# Side-chain recognition between a minibinder and a thioesterase domain-containing protein

The target was a thioesterase domain-containing protein.

Target sequence: MSTNASAERSETFTWMDPAIALEQLPRLSGLDYFSGLRDGSIPPPPIASLMNFDLVDAKYGHVEFQCSPGEAHYNPLGMVHGGLACTLLDTVLGCAAHTTLEAGVGYTSIDLAVRYLRPITLRTGALRAEGSVVKAGPRVVFTEGRLSTASGELLATATSTLLIFTHQQSGPTT

Starting binder sequence: PSQALRDFLVAVQDLIDKYGGQPDKIPHVIDLMIAAAGKYGVELTPQLLEDTKRRIRDEIIRFAQ

Predicted starting complex, target first:
């Protein structure tokens, strides 16, 4: 009785067991992993369902994702939470580095810097996020990215530093 | 030296190569070096930490000359 049906919103999220993709990753180059995401042979990570984003394109050193924010992503001020943009940019920057890696090579971010240039609301519509490798050393990859509207209007920029290690290094603690 | 230490020192060189000639970035590079040590599982003893900070500062400044 206390809830108004027009006032309450709900959504249902589903995702595949993350272990399915995790078990396959050591045998896949980065580009093969993204090919599997595109053709559906590899399930996306659960965060993609929660944040409503998916892969548009991947090539060596560059990825593009799209995202359709919803009301459940609002901050207290009625705008799309800056954390959604941050999650999306972290994703495309890590993925850009990942596209350059052979099977059995891992990576992890050691920073992410985001500059917000314009507010995002549901009126903004669909978002495009792009990540690119700027420089790839033997152990450190430097990336940059941008978040824009579907028409190309810039919303945010980011940089990230990724650390690269071999299968042996990525596994010593478990 | 261990493989982890070798990989860490290569990462330090990658950081120096990227930021060489940018002395205003030295505090940022030191933060990244510390993060890299943590991720590789390299213990930053006081001696290793200070030696690596000195190398970062010296090499980045040398690029500026």
């Amino acid at each position: 009785m206390s809830t108004n049906a027009s006032a309450e919103r709900s959504e249902t999220f589903t995702w595949m067991d993350p272990a399915i993709a995790l078990e396959q990753l050591p045998r896949l180059s980065g580009l093969d992993y993204f090919s599997g995401l595109r053709d559906g042979s590899i399930p996306p990570p659960p965060i993609a369902s929660l944040m409503n984003f998916d892969l548009v394109d991947a090539k060596y050193g560059h990825v593009e994702f799209q995202c359709s924010p919803g009301e459940a992503h609002y901050n207290p001020l009625g705008m799309v939470h800056g954390g959604l943009a941050c999650t999306l940019l972290d994703t495309v920057l890590g993925c850009a580095a990942h596209t350059t890696l052979e099977a059995g090579v891992g990576y992890t971010s050691i920073d992410l810097a985001v500059r917000y240039l314009r507010p995002i609301t549901l009126r903004t519509g669909a978002l495009r996020a792009e990540g690119s490798v700027v420089k790839a050393g033997p152990r450190v990859v430097f990336t940059e990215g941008r978040l824009s509207t579907a028409s190309g209007e810039l919303l945010a920029t980011a940089t990230s530093t990724l650390l690269i290690f071999t299968h042996q290094q990525s596994g010593p603690t478990t | 030296p261990s493989q982890a230490l070798r990989d860490f020192l290569v990462a330090v060189q990658d950081l120096i190569d990227k930021y060489g000639g940018q002395p205003d970035k030295i505090p940022h590079v030191i933060d990244l070096m510390i993060a890299a040590a943590g991720k590789y599982g390299v213990e930053l003893t006081p001696q290793l930490l200070e030696d690596t900070k000195r190398r970062i500062r010296d090499e980045i400044i040398r690029f500026a000359q």

All structures and changes in binding described here were computed predictions, not measurements.

## Round 1

The starting binder, which served as the first template, received p.Leu32Ala and p.Tyr40Arg. In the modelled complex, this variant bound far less favorably and was set aside.

Binder Leu32 had rested against target Ile110, Asp111 and Thr161, while binder Tyr40 had covered target Leu163 and Phe165 and hydrogen-bonded to the Ile164 backbone. The variant could not be placed reliably. Shortening one hydrophobic side chain and replacing a ring with a charge probably suited these largely nonpolar strands poorly.

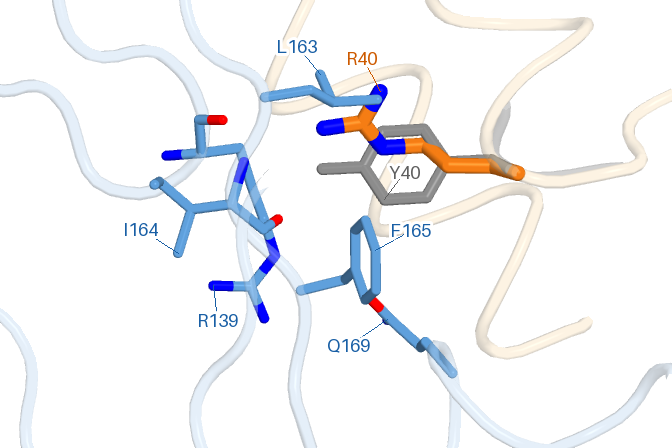
The p.Tyr40Arg swap overlaid on the template's pose near target Leu163, Ile164 and Phe165, with the old side chain gray, the new one orange and target residues blue. In every panel, a dashed line is a polar contact in that particular model; the text follows the consensus of the predictions, so the two can differ.

## Round 2

For the variant with p.Gln3Lys, p.Phe8His and p.Asp14Glu, predicted binding improved, and it became the template.

Binder Glu14 kept aspartate's hydrogen bonds to the backbone of target Arg139 and Val140, and added packing against Pro138 and Arg139. Its extra methylene may have fitted this loop better. Binder Lys3 gained a hydrogen bond to the target Thr166 backbone but lay near the like charge of Arg139. Binder position 8 still made no steady contact, and Val10 lost touch with target Pro138. No swap could be credited alone.

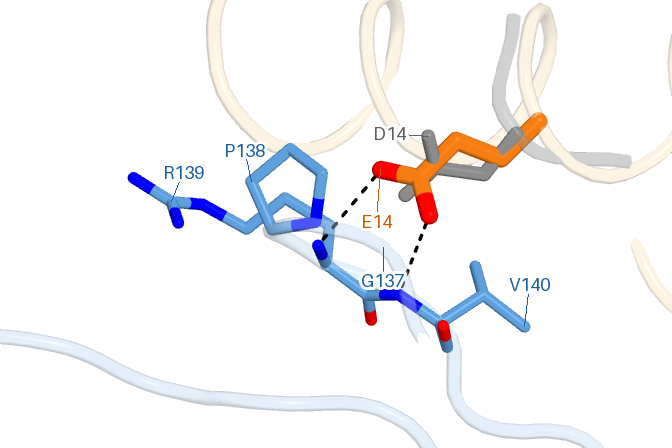
The p.Asp14Glu swap beside target Gly137, Pro138, Arg139 and Val140.

## Round 3

The swaps were p.Leu32Trp and p.Ala36Tyr; relative to the template, computed binding deteriorated sharply, and neither was kept.

Binder Leu32 and Ala36 had faced the target strands from the second helix, with Ala36 against target Leu163. No dependable arrangement emerged for the variant, perhaps because two large rings held the helix away from that surface.

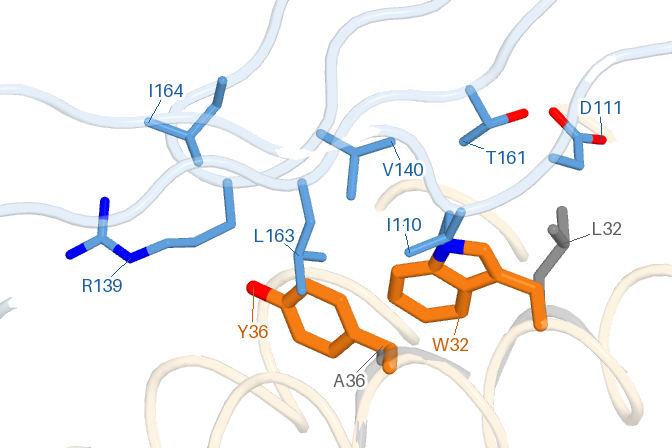
The p.Leu32Trp and p.Ala36Tyr swaps on the template's pose, near target Ile110, Thr161 and Leu163.

## Round 4

A variant with p.Lys3Gln, p.Lys18Arg and p.Ala36Gly was built from the template. It was predicted to be neither clearly stronger nor weaker, so the template stood.

Binder Arg18 met target Phe142 as lysine had, Gly36 only grazed target Ile110 and Leu163, and Gln3 gave up both the hydrogen bond and the like-charge encounter. Unless the effects cancelled, Lys3 had contributed little in round 2.

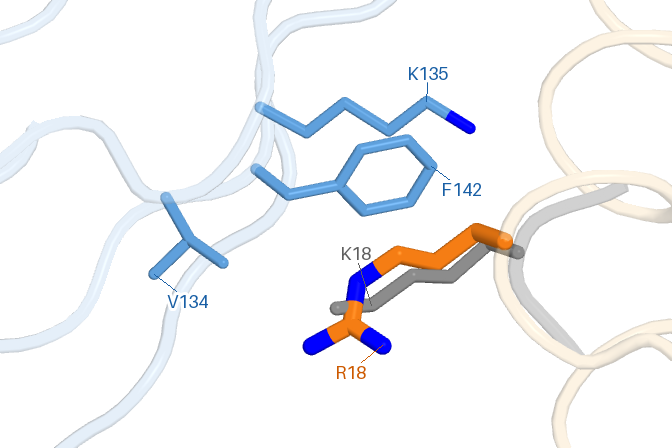
The p.Lys18Arg swap beside target Val134, Lys135 and Phe142.

## Round 5

Once p.Asp7Arg, p.Leu32Ile and p.Ala36Ile were made, the binder was expected to grip far more loosely, and the swaps were dropped.

Binder Asp7 had formed a salt bridge with target Arg139, so arginine probably replaced attraction with repulsion. The branched isoleucines may also have crowded the second helix's contact face, although the variant's position was too uncertain to tell.

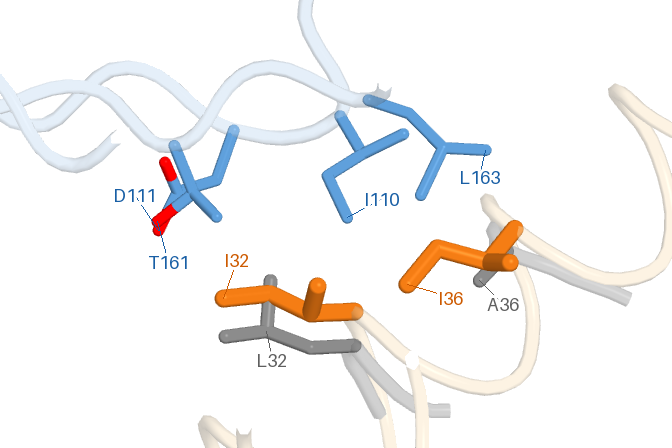
The p.Leu32Ile and p.Ala36Ile swaps on the template's pose, near target Ile110, Asp111, Thr161 and Leu163.

## Round 6

Modelled with the target, the variant carrying p.Glu14Tyr, p.Leu32Tyr and p.Tyr40Asp bound far less favorably and was discarded.

It found no well-defined binding mode. Tyrosine at binder position 14 lacked the carboxylate suited to the target backbone, and aspartate at 40 would have brought charge to target Leu163 and Phe165. Either change, or the bulk at 32, could have been responsible.

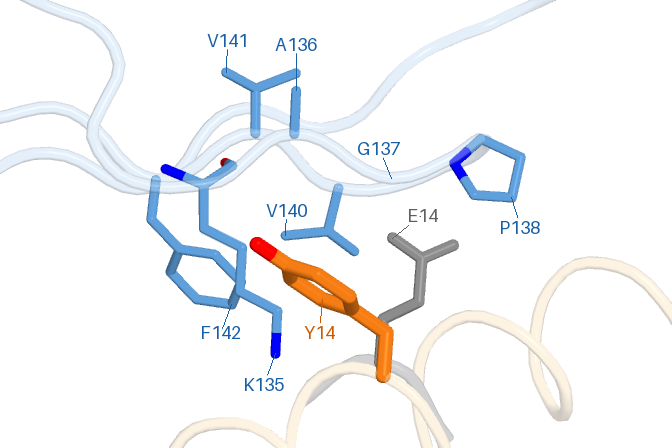
The p.Glu14Tyr swap on the template's pose, near target Gly137, Pro138 and Val140.

## Round 7

With p.Asp7Tyr, p.Leu15Trp and p.Ala35Ile, predicted binding deteriorated greatly, leaving the template unchanged.

Binder Leu15 had lain against target Val140 and Phe142, and Ala35 against target Ile110. The new contacts could not be established, but enlarging both residues while removing the salt bridge to target Arg139 plausibly disturbed both helices' fit.

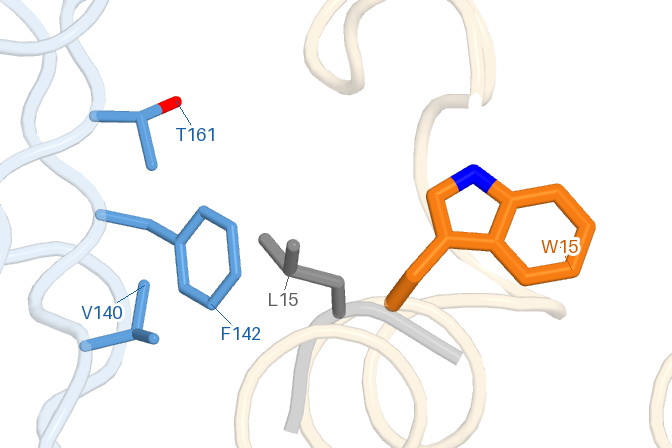
The p.Leu15Trp swap on the template's pose, near target Val140, Phe142 and Thr161.

## Round 8

This round paired p.Glu14Ser with p.Leu15Ala; computed binding fell far below the template's, and the pair was dropped.

No trustworthy complex resulted. Serine was probably too short to reproduce binder Glu14's hydrogen bonds, and alanine offered little surface to target Val140 and Phe142.

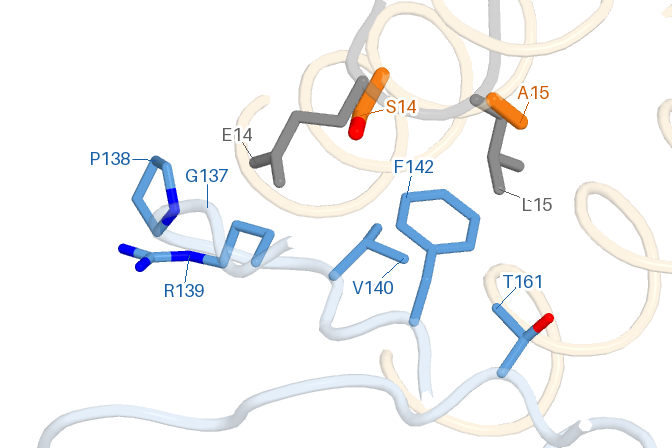
The p.Glu14Ser and p.Leu15Ala swaps on the template's pose, near target Arg139, Val140 and Phe142.

## Round 9

The p.Ala11Gln and p.Lys39Met variant was built from the template. It was predicted to be much the weaker binder and was not retained.

Binder Gln11 pressed against target Arg139, Val140 and Leu163, which alanine had only brushed, while binder Leu15 lost target Val140. Binder Met39 kept lysine's contacts with target Thr108 and Leu163 but lost Ile110. The added contacts at 11 may have reflected a polar group wedged into a tight, greasy space.

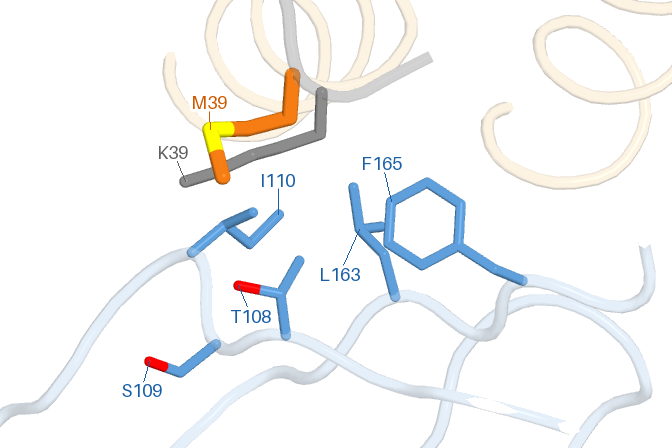
The p.Lys39Met swap beside target Thr108, Ile110 and Leu163.

## Round 10

After p.Glu14Pro, p.Leu15Lys and p.Ala36Val, the expected grip was far looser, and the template was kept.

The variant had no convincing placement. Proline probably distorted the binder's first helix besides removing the carboxylate, while Lys15 would have set a charge against hydrophobic target Val140 and Phe142.

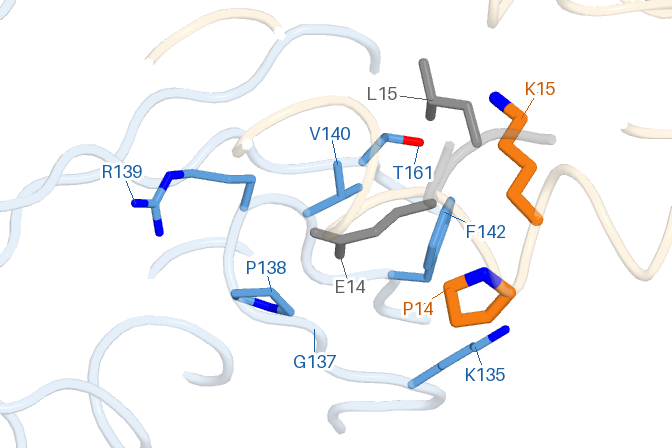
The p.Glu14Pro and p.Leu15Lys swaps on the template's pose, near target Arg139, Val140 and Phe142.

## Round 11

In the modelled complex, the p.Lys18Ile and p.Lys39Asn variant bound about as favorably as the template, which stayed in place.

Binder Ile18 retained contact with target Phe142, and Asn39 exchanged target Thr108 and Ile110 for Phe165 while keeping Leu163. Elsewhere, binder His28 gained target Asp111 and binder Leu15 lost target Phe142. Gains and losses apparently balanced.

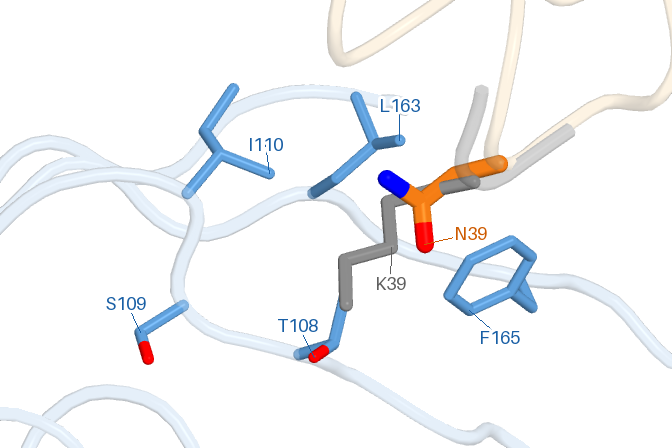
The p.Lys39Asn swap beside target Thr108, Ile110, Leu163 and Phe165.

## Round 12

For p.Ala35Trp with p.Lys39Ile, predicted binding deteriorated, and neither swap was carried forward.

Binder Trp35 touched target Ile110 as alanine had, but Ile39 no longer reached it. Binder Leu32 lost target Thr161, Tyr40 traded target Phe165 for Arg139, and His28 gained target Asp111. These scattered changes suggested that the second helix had settled into a poorer fit.

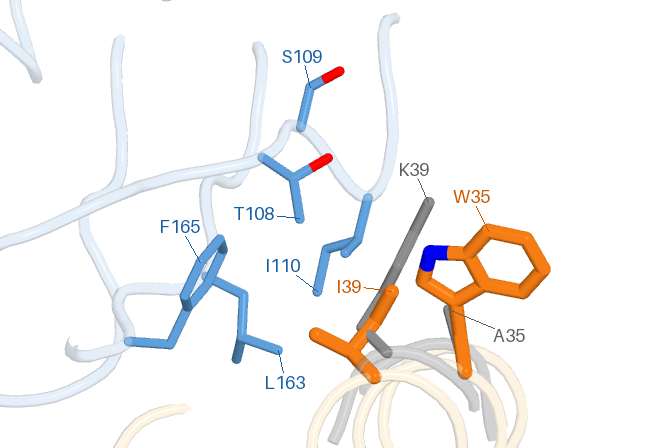
The p.Lys39Ile and p.Ala35Trp swaps beside target Thr108, Ile110 and Leu163.

## Round 13

Here the swaps were p.Glu14Asp and p.Tyr40His; computed binding dropped steeply, and the template remained.

The variant's docking was unresolved. Because Asp14 had made the backbone hydrogen bonds in the starting binder, suspicion fell more on His40, whose smaller, more polar ring may have covered target Leu163 and Phe165 poorly.

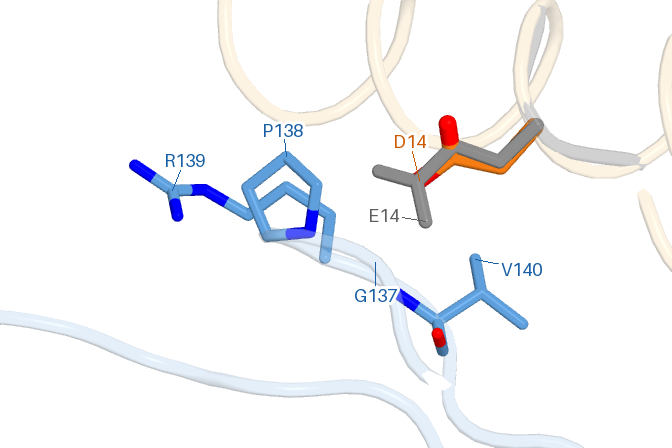
The p.Glu14Asp swap on the template's pose, near target Gly137 through Val140.

## Round 14

Built from the template, the p.Glu14Ala and p.Lys39Arg variant was predicted to be far weaker and was set aside.

No reliable geometry was obtained. Alanine could not supply binder Glu14's side-chain hydrogen bonds, and arginine's broad tip may have fitted less well than lysine among target Thr108, Ile110 and Leu163.

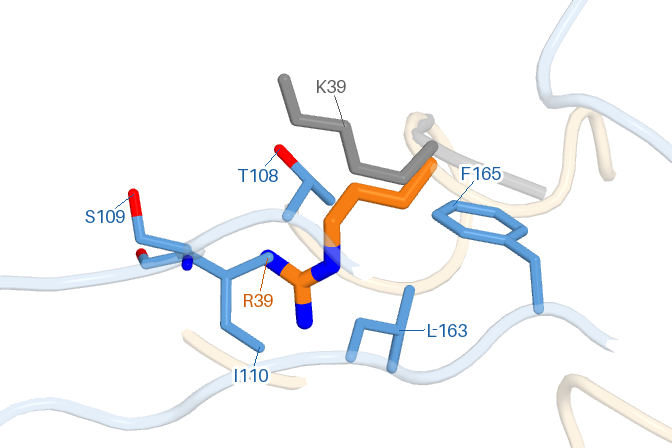
The p.Lys39Arg swap on the template's pose, near target Thr108, Ile110 and Leu163.

## Round 15

Once p.Val10Ile, p.Glu14Asp and p.Asp17Lys were introduced, the binder was expected to hold far more loosely, and none was adopted.

Binder Val10 had leaned on target Arg139, and Asp17 had skimmed target Lys135. Repulsion between the lysines, together with shorter reach at 14, was one possible cause, but the variant's orientation remained uncertain.

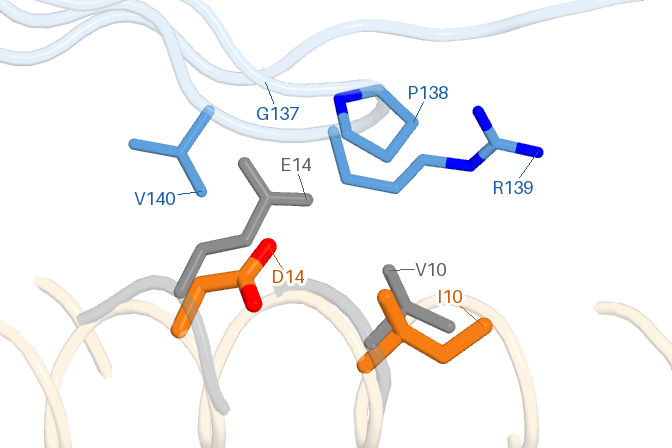
The p.Glu14Asp and p.Val10Ile swaps on the template's pose, near target Gly137 through Val140.

## Round 16

Modelled with the target, the p.Lys3Arg and p.Lys18Phe variant bound more favorably and became the template.

Where binder Lys18 had met only target Phe142, Phe18 also engaged Val134 and Lys135. The ring plausibly covered more nonpolar surface while removing a positive charge near target Lys135. Binder Arg3 lost lysine's contacts and only brushed target His167, and binder Leu15 lost target Val140. Phe18 seemed the likelier contributor, though it was not tested alone.

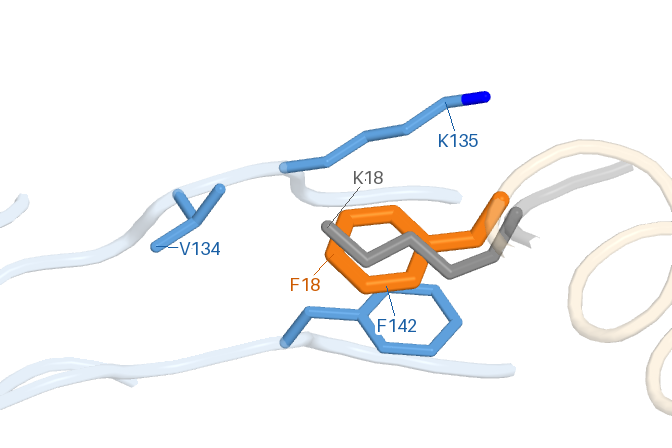
The p.Lys18Phe swap beside target Val134, Lys135 and Phe142.

## Round 17

With p.Glu14Asp, p.Asp17Met and p.Leu32Glu, predicted binding deteriorated severely, and the new template stood.

The variant lacked a credible bound position. Binder Glu32 would have replaced leucine's hydrophobic packing with a negative charge beside target Asp111, a likely penalty that could not be separated from the other swaps.

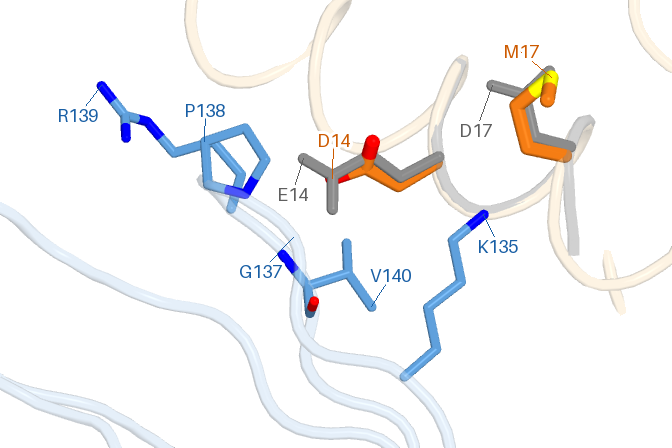
The p.Glu14Asp and p.Asp17Met swaps on the template's pose, near target Lys135, Arg139 and Val140.

## Round 18

This round combined p.Glu14Ala and p.Leu32Ile; relative to the template, computed binding was far poorer, and both were dropped.

Binder Ala14 touched only target Val140 and made neither backbone hydrogen bond. Binder Ile32 kept target Ile110 and Thr161 but lost Asp111. Binder Lys39 also lost target Ile110, while Val10 regained target Pro138. The missing hydrogen bonds probably mattered, although the altered branching at 32 may have contributed.

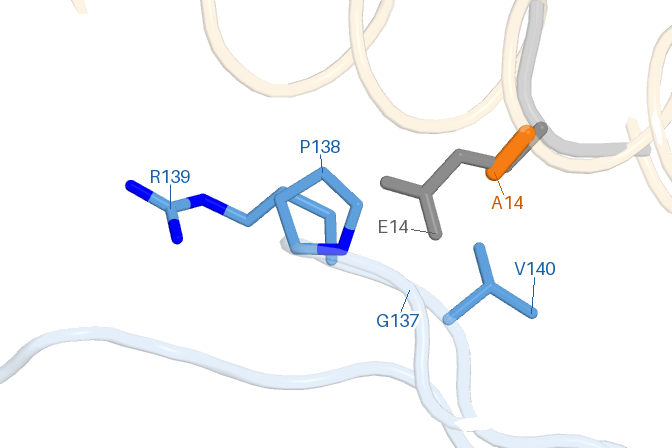
The p.Glu14Ala swap beside target Gly137 through Val140.

## The resulting binder and the target's preferences

The best design came from round 16 and was predicted to bind far better than the start, with a confidently modelled interface. It carried p.Gln3Arg, p.Phe8His, p.Asp14Glu and p.Lys18Phe.

Final binder sequence: PSRALRDHLVAVQELIDFYGGQPDKIPHVIDLMIAAAGKYGVELTPQLLEDTKRRIRDEIIRFAQ

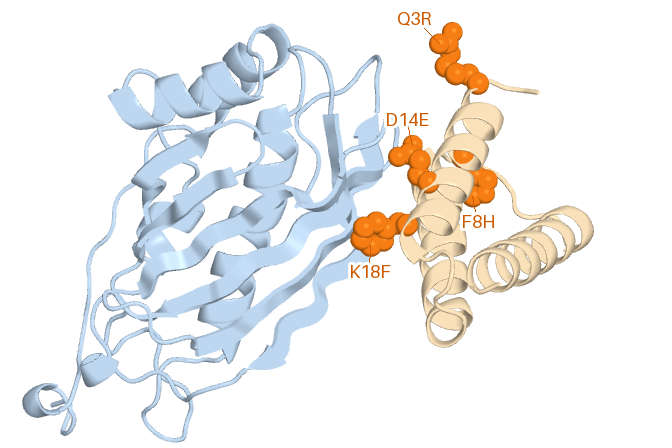
The whole final complex, with the target pale blue, the binder pale orange and side chains that differ from the start as orange spheres.

On the binder's first helix, the predictions favored an acid at 7 to pair with target Arg139, and glutamate at 14 to hydrogen-bond to the backbone of target Arg139 and Val140. They also favored leucine at 15 and phenylalanine at 18 around target Phe142, with a small residue at 11.

On the second helix, they favored leucine at 32 against target Ile110 and Thr161, alanines at 35 and 36, and tyrosine at 40 to cover target Leu163 and Phe165 and bond to the Ile164 backbone. Binder His28 added a hydrogen bond to target Asp111. Binder Lys39 spanned target Thr108, Ile110 and Leu163, although one variant tolerated asparagine there.

Because swaps always came in groups, the warnings for single positions remained inferences. The predictions disfavored designs that removed the acids at 7 or 14, added bulk at 11, 35 or 36, or replaced Leu15, Leu32 or Tyr40 with charged or differently shaped side chains.